Target, a bacterial methylated-DNA--protein-cysteine methyltransferase: MMKAYIQEISHEILNATVVGNDNVVYAVVIGDRKMPEWIYKKLKVVNGENKAAKQIMEYLEGLRKSFSVKPVYLIGTPFQIKVWEETLRIPYGSVISYKALAEKLGIPKGARAIGAALGKNPIPIIVPCHRVLRSDGKIGGFSAGIEVKKRLLSLEAESKD

Starting binder, a 92-residue miniprotein: SSSAEKLENFRNFTRRMNRKGLSEKRAERVIDYFIDSLKDASPEELEAWEKALKAFAKAVRKAAKKTGKEATAEKQLKRAERALKKLKKKSQ

Co-folded model of the target and the binder:
Amino acid sequence: MMKAYIQEISHEILNATVVGNDNVVYAVVIGDRKMPEWIYKKLKVVNGENKAAKQIMEYLEGLRKSFSVKPVYLIGTPFQIKVWEETLRIPYGSVISYKALAEKLGIPKGARAIGAALGKNPIPIIVPCHRVLRSDGKIGGFSAGIEVKKRLLSLEAESKD
Amino acid sequence: SSSAEKLENFRNFTRRMNRKGLSEKRAERVIDYFIDSLKDASPEELEAWEKALKAFAKAVRKAAKKTGKEATAEKQLKRAERALKKLKKKSQ
């Protein structure tokens, strides 16, 4: 069973629990949400610092715009993972629509399925589902709540120089 | 991130310091970022980093005065100054 470190972080934009080891991140759980059971079933979790948590904190401070840690998906259907991997390509300070993401994945009528897959993103922030908006420019949903999504978008907009 | 990009990120943080406020953990994290960034800095870049630290020091002292955290600010600034002095000696 793979060992991972679990670290809580606290910031005015959000609080989160980050699960990772070395250059790998397995999960980010934003706010007071309960830790998913699969984390404890698939990982030997130990309290301790991890690189992903440090990088997320730097990002929240506006000191980091990209992550060197790599997502490893221990859960997800092949379709969900495909969506998360394409989402990972969206640059800091950029946004795309659910429709555009669906088109990139070869399912031009699949925006609703894209949204559902993004709602299941196990590694928000690092896999930047907050950068996916509705085609009419409205914010859409976010697994940790729309207010957190707005704060992340504001952070990225303020830091684009 | 390149060394130039890290310097610009540090400058951006300095400009926003008054809005974000100061805590012991925030001061420590930003100084850790500074020290880590110096590891990749060339001798030519050390002057720019020194100027950036001076600007940061002014901003953080102002923020610390508002919250009574001057001792915390000075402790962290001394860490950064020692790291910079050490690298300036190595580049001679």

The site on the target is a helix carrying Lys54, Met57, Glu58 and Glu61, and the following loop, Gly62 to Ser66. His11, Glu12, Glu158 and Ser159 complete it. All structures and outcomes here come from prediction, not experiment. The starting binder has no reliable placement on the target.

## Mutant 1: S1Q

The S1Q mutant probably binds about as strongly as the start. The longer glutamine at the binder's N-terminus only brushes the target loop from Leu63 to Ser66, apparently too lightly to anchor anything. The edit is not kept.

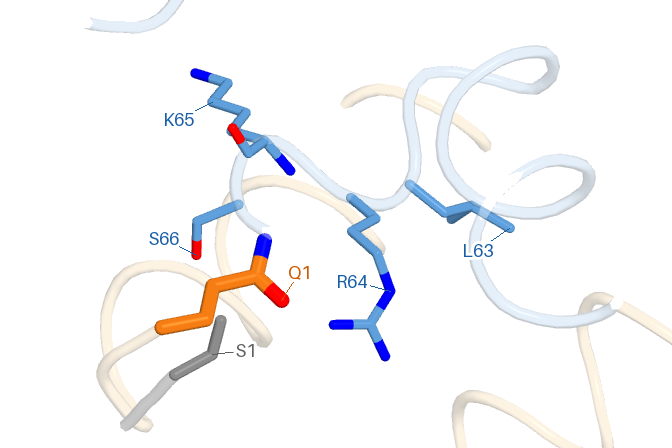
S1Q beside target Leu63 to Ser66, with the old side chain gray, the new one orange and target residues blue. Each close-up shows one of several predicted models, with close polar atoms joined by dashes; the description keeps to bonds found in a majority of the models.

## Mutant 2: Y33F

Y33F is predicted to stabilize binding. The binder now settles into a defined position, with Phe33, on its second helix, against target Glu58 and Leu63. Removing the hydroxyl plausibly makes the ring easier to bury beside leucine. This becomes the best design so far.

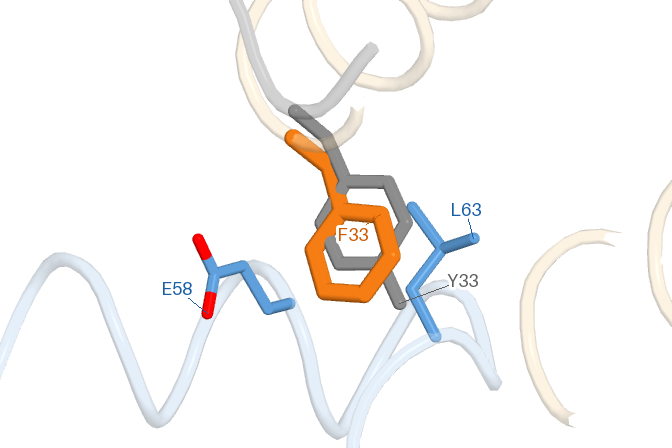
Y33F with target Glu58 and Leu63.

## Mutant 3: S1Q

With Phe33 in place, S1Q is judged to improve predicted binding. The contacts do not explain why: Ser1 hydrogen bonds to target Ser66, whereas Gln1 merely grazes it. The edit is carried forward.

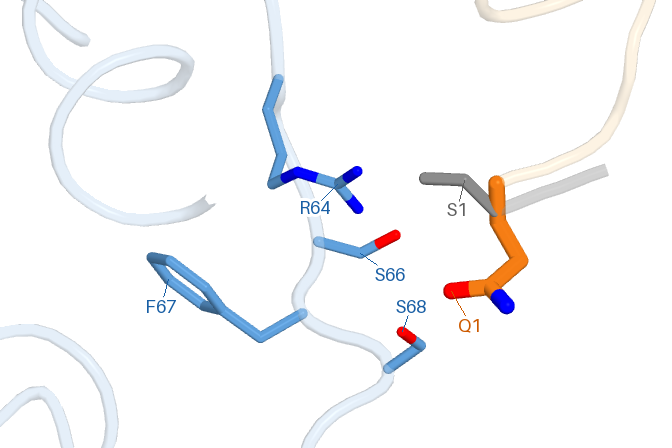
S1Q with target Arg64, Ser66, Phe67 and Ser68.

## Mutant 4: R26A

Swap in R26A and the modelled binder ends up weaker. Arg26, on the second helix, lies against target Glu61 and forms a salt bridge with it. Alanine has no charge and hardly reaches the glutamate, which likely accounts for the loss. Arginine stays.

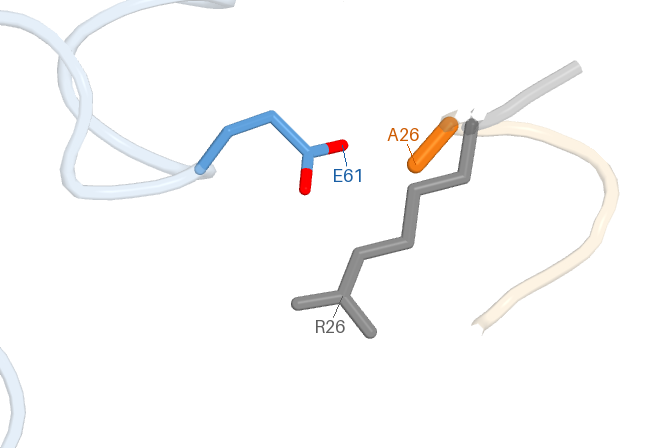
R26A with target Glu61.

## Mutant 5: V30L

Next to the best design so far, V30L is predicted to bind far worse. Val30, on the second helix, rests on target Leu63; with leucine there, the binder has no dependable placement. Both are hydrophobic, so I suspect size or shape. The edit is dropped.

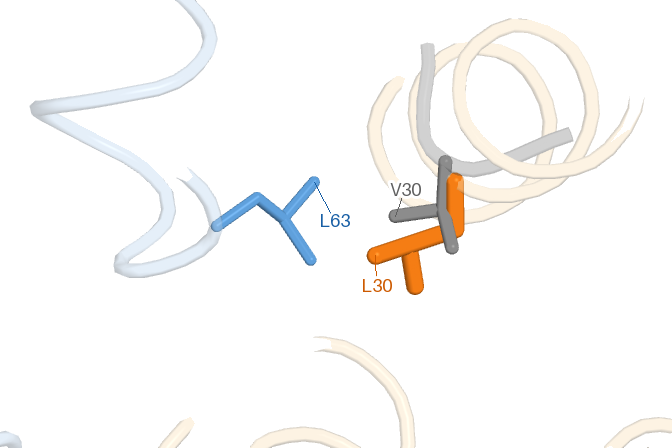
V30L with target Leu63.

## Mutant 6: K6R and R26Q

This double mutant probably binds much more strongly. On the first helix, Lys6 has no lasting target contact, but Arg6 forms a salt bridge with target Glu58, despite the like charge of target Arg64 nearby. Gln26 still lies against Glu61, exchanging the salt bridge for a hydrogen bond. Binder Arg16 also gains a hydrogen bond to the target's Gly62 backbone. Neither edit can be credited alone, and both are kept.

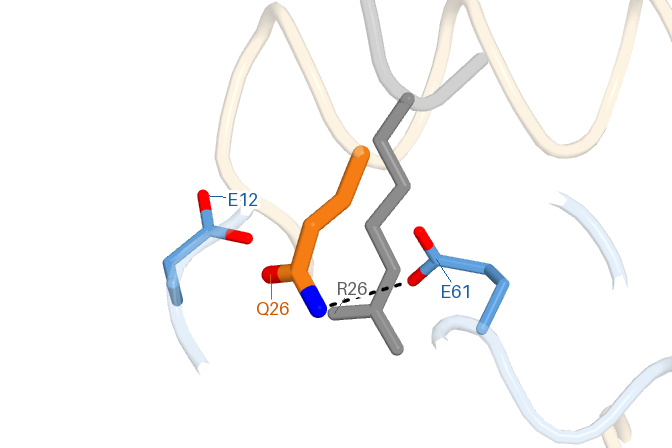
R26Q with target Glu12 and Glu61.

## Mutant 7: N12E

N12E comes out neutral for predicted binding. On the binder's first helix, Asn12 hydrogen bonds to target Asp161. Glutamate instead pairs with target Lys65 and leans on Ser159. The exchange seems roughly even, so asparagine stays.

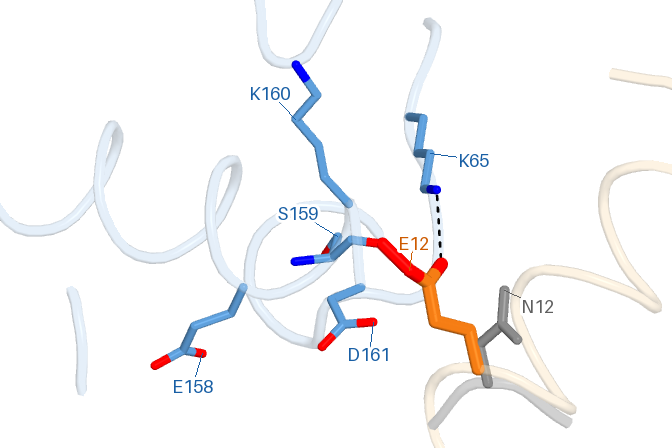
N12E with target Lys65 and Glu158 to Asp161.

## Mutant 8: S23Y

Against the best design so far, S23Y is judged far worse in modelled binding. Ser23, in the loop between the binder's first and second helices, just skims target Glu12, while tyrosine presses against it. Added contact does not itself explain the loss, though a bulky ring may crowd the carboxylate or disturb the turn. Serine stays.

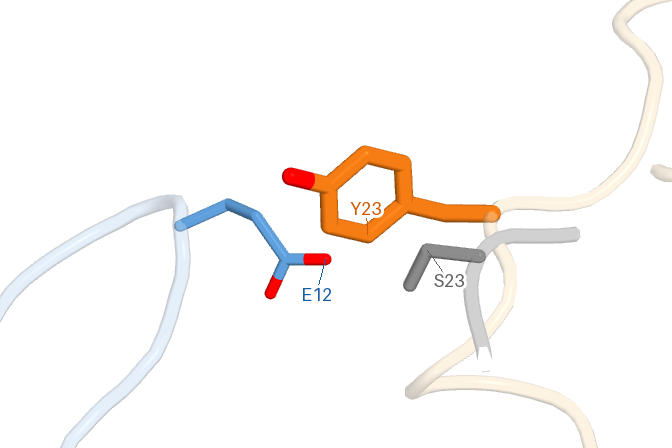
S23Y with target Glu12.

## Mutant 9: F33A

Swap in F33A and predicted binding becomes much weaker. Without the ring against target Glu58 and Leu63, the binder no longer docks convincingly. A methyl group presumably cannot fill that space, and the edit is dropped.

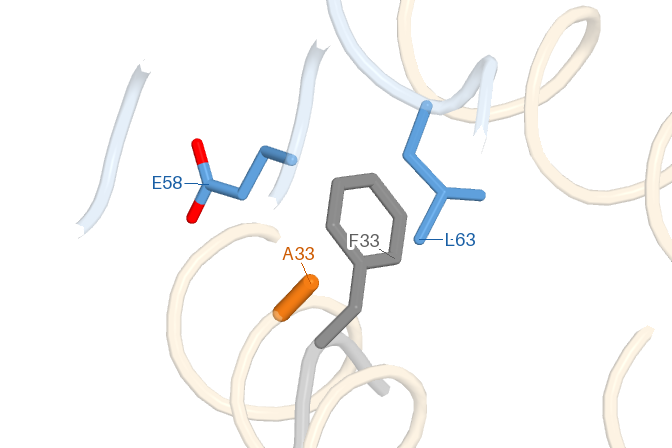
F33A with target Glu58 and Leu63.

## Mutant 10: R29N and D36N

Next to the best design so far, this mutant is expected to bind far worse. Both edits remove charges from the second helix. Asn29 keeps Arg29's contact with target Met57 but loses its salt bridges to Glu12 and Glu61. Asp36 pairs with target Lys54, albeit near the like-charged Glu58; Asn36 scarcely reaches the lysine.

Binder Arg6 also loses Glu58, while Gln1 gains a hydrogen bond to the target's Lys65 backbone. Lost charge pairing is the likely cause, but the edits' shares cannot be separated. Neither is kept.

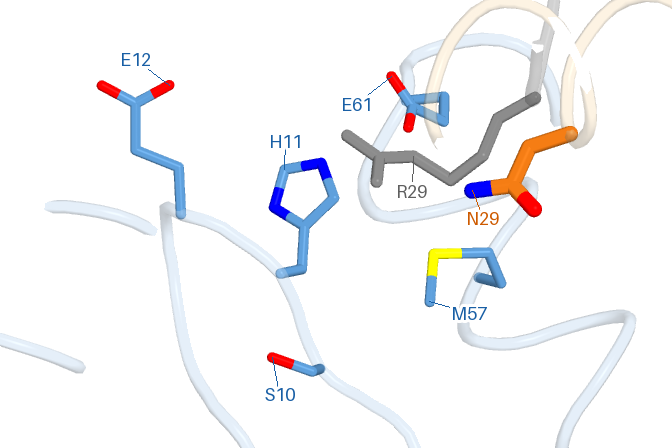
R29N with target Ser10, His11, Glu12, Met57 and Glu61.

## Mutant 11: R29H

The R29H mutant probably binds much less strongly. Histidine, shorter and mostly neutral, keeps target Met57 but gives up the salt bridges to Glu12 and Glu61. Binder Arg6 again loses Glu58, and Arg16 comes away from Ser159. New hydrogen bonds from Gln1 and Arg16 to the target backbone apparently cannot compensate. Position 29 seems to need reach and positive charge, so arginine stays.

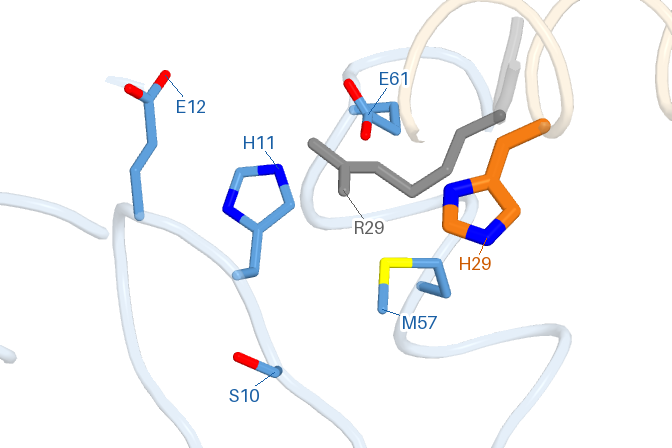
R29H with target Ser10, His11, Glu12, Met57 and Glu61.

## Mutant 12: Q26I

Q26I is predicted to be strongly destabilizing for binding. Isoleucine still sits against target Glu61 but cannot hydrogen bond to it. The first helix also changes partners: Arg6 loses Glu58 and Arg16 loses Gly62 and Ser159, while Asn9, along with Gln1, engages target Lys65. Glutamine's polar tip may help hold the whole binder in register, and it stays.

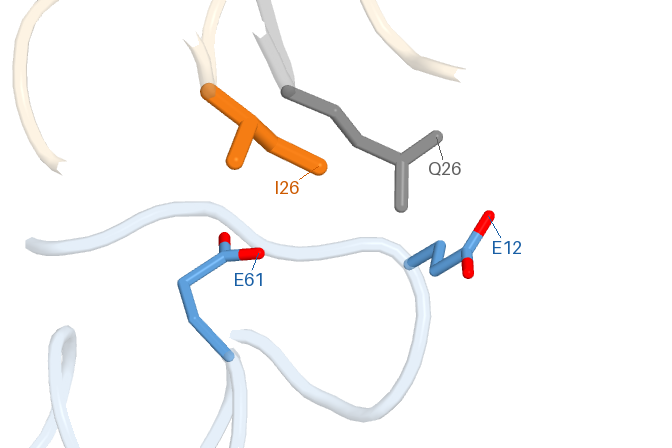
Q26I with target Glu12 and Glu61.

## Mutant 13: F10L

The modelled binding of F10L is judged worse. At this first-helix position, either side chain only grazes target Leu63, so the contacts offer no explanation. The ring may support the binder's own core. The edit is dropped.

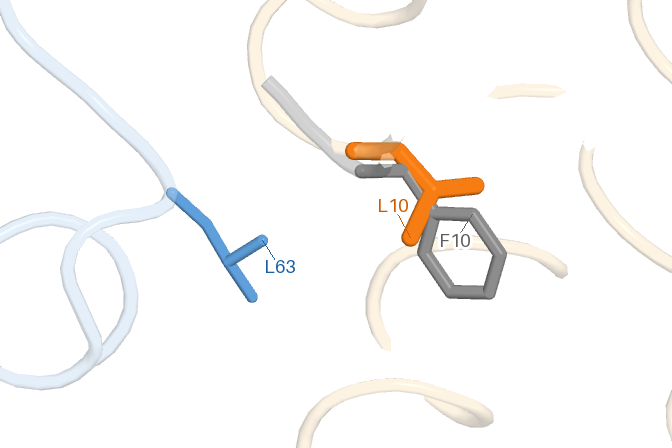
F10L with target Leu63.

## Mutant 14: F33R

Swap in F33R and the binder is expected to be far weaker. The ring's contacts with target Glu58 and Leu63 go, and no clear docking remains. Despite the nearby glutamate, a flexible, charged side chain seems a poor cover for leucine. Phenylalanine stays.

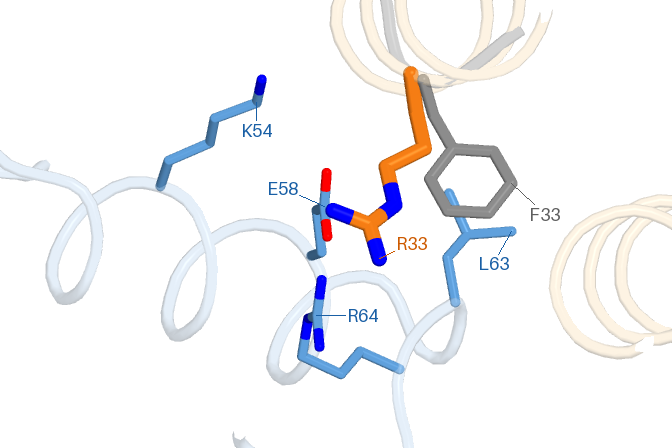
F33R, laid onto the earlier design's pose, with target Lys54, Glu58, Leu63 and Arg64.

## Mutant 15: Q26M

Next to the best design so far, Q26M is predicted to bind worse. Methionine loses the hydrogen bond to target Glu61 and makes only glancing contact. Binder Arg16 again leaves Gly62 and Ser159, while Gln1 picks up the Lys65 backbone. Together with alanine and isoleucine, this suggests that position 26 needs a hydrogen-bond donor. The edit is dropped.

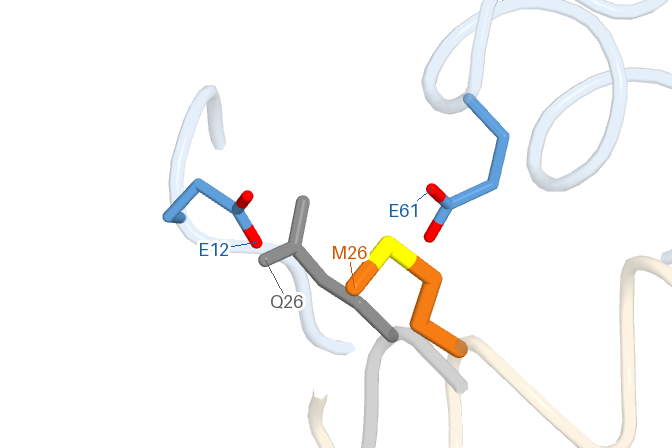
Q26M with target Glu12 and Glu61.

## Mutant 16: Q26R and F33R

This mutant probably binds much less strongly. Its placement is uncertain, so neither Gln26's contact with target Glu61 nor Phe33's with Glu58 and Leu63 has an identifiable replacement. F33R alone has the same effect, so we learn little about Arg26. Neither edit is kept.

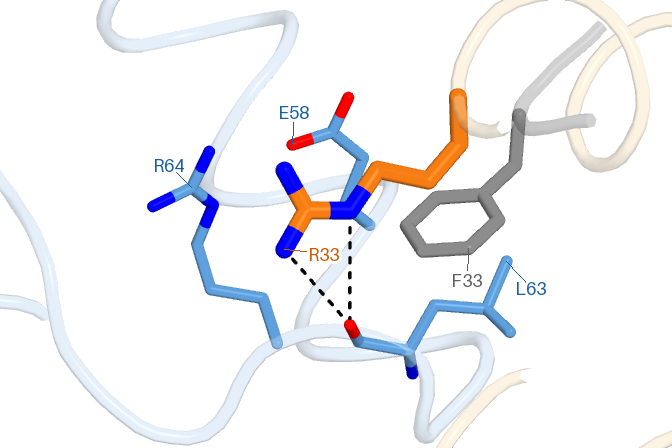
F33R with target Glu58, Leu63 and Arg64.

## Mutant 17: F13V

F13V is computed to stabilize binding. On the first helix, Phe13 lies against target Glu61 and Leu63, whereas valine nestles against Gly62 and Leu63. Binder Met17 now reaches Glu61, and Arg16 moves its backbone hydrogen bond from Gly62 to Glu61, ceasing to lean on Ser159. The smaller side chain may let the helix sit more snugly against the loop. This is now the best design so far.

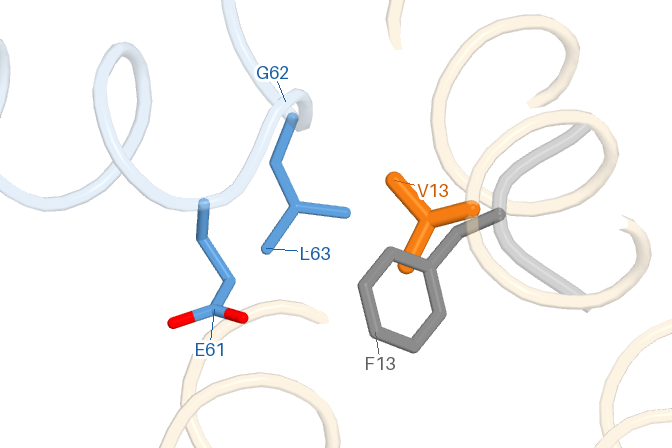
F13V with target Glu61, Gly62 and Leu63.

## Mutant 18: M17L

M17L is judged far worse in predicted binding. Met17, on the first helix, lies against target Glu61, but leucine holds no lasting contact. Binder Val13 also loses Gly62, although Arg29 and Val30 gain packing against Glu61 and Leu63, respectively. Methionine's unbranched reach seems to matter, and it stays.

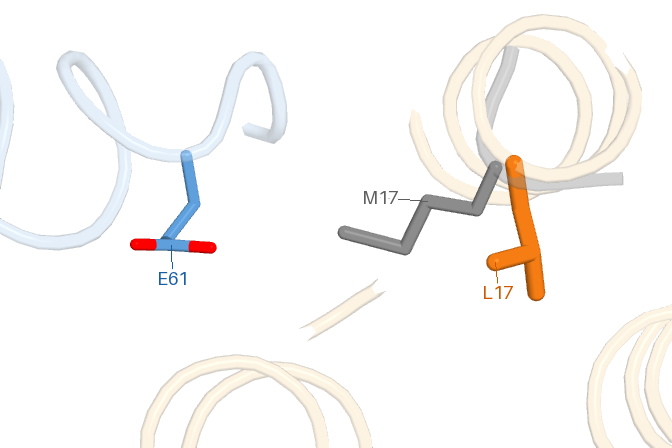
M17L with target Glu61.

## The final design and its site

The overall best is mutant 17: QSSAERLENFRNVTRRMNRKGLSEKQAERVIDFFIDSLKDASPEELEAWEKALKAFAKAVRKAAKKTGKEATAEKQLKRAERALKKLKKKSQ

It carries S1Q, K6R, F13V, R26Q and Y33F, docks with confidence, and is predicted to bind far better than the start.

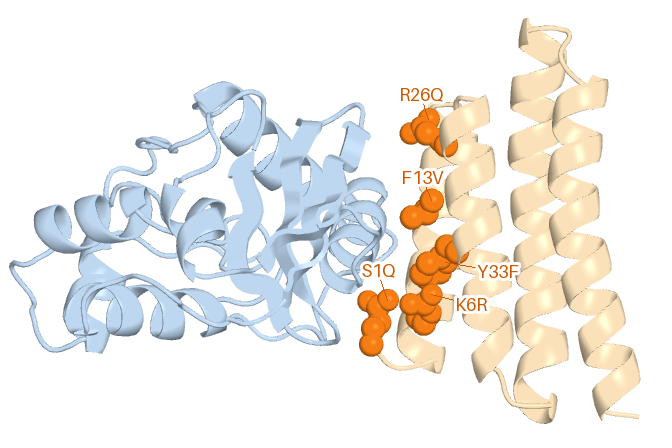
The final complex, with the target pale blue, the binder pale orange and side chains that differ from the start as orange spheres.

The predictions favor closely fitted hydrophobic side chains around target Leu63: phenylalanine at binder position 33 and valine at 13, with Val30 and Phe10 retained. Around target Glu61, they favor a hydrogen-bond donor at binder position 26, flexible methionine at 17, and arginine at 29, which also reaches target Glu12 and Met57.

Further charge pairs join binder Arg6 to target Glu58, Lys20 to Glu158 and Asp36 to Lys54. Binder Gln1, Asn9 and Arg16 hydrogen bond to the target backbone between Glu61 and Lys65, and Arg16 also to Ser159. The individual worth of these contacts is less certain.

In the binder, the predictions argue against a small, charged or hydroxyl-bearing side chain at 33, a nonpolar one at 26, a shorter, neutral one at 29, tyrosine at 23, and leucine at 10, 17 or 30.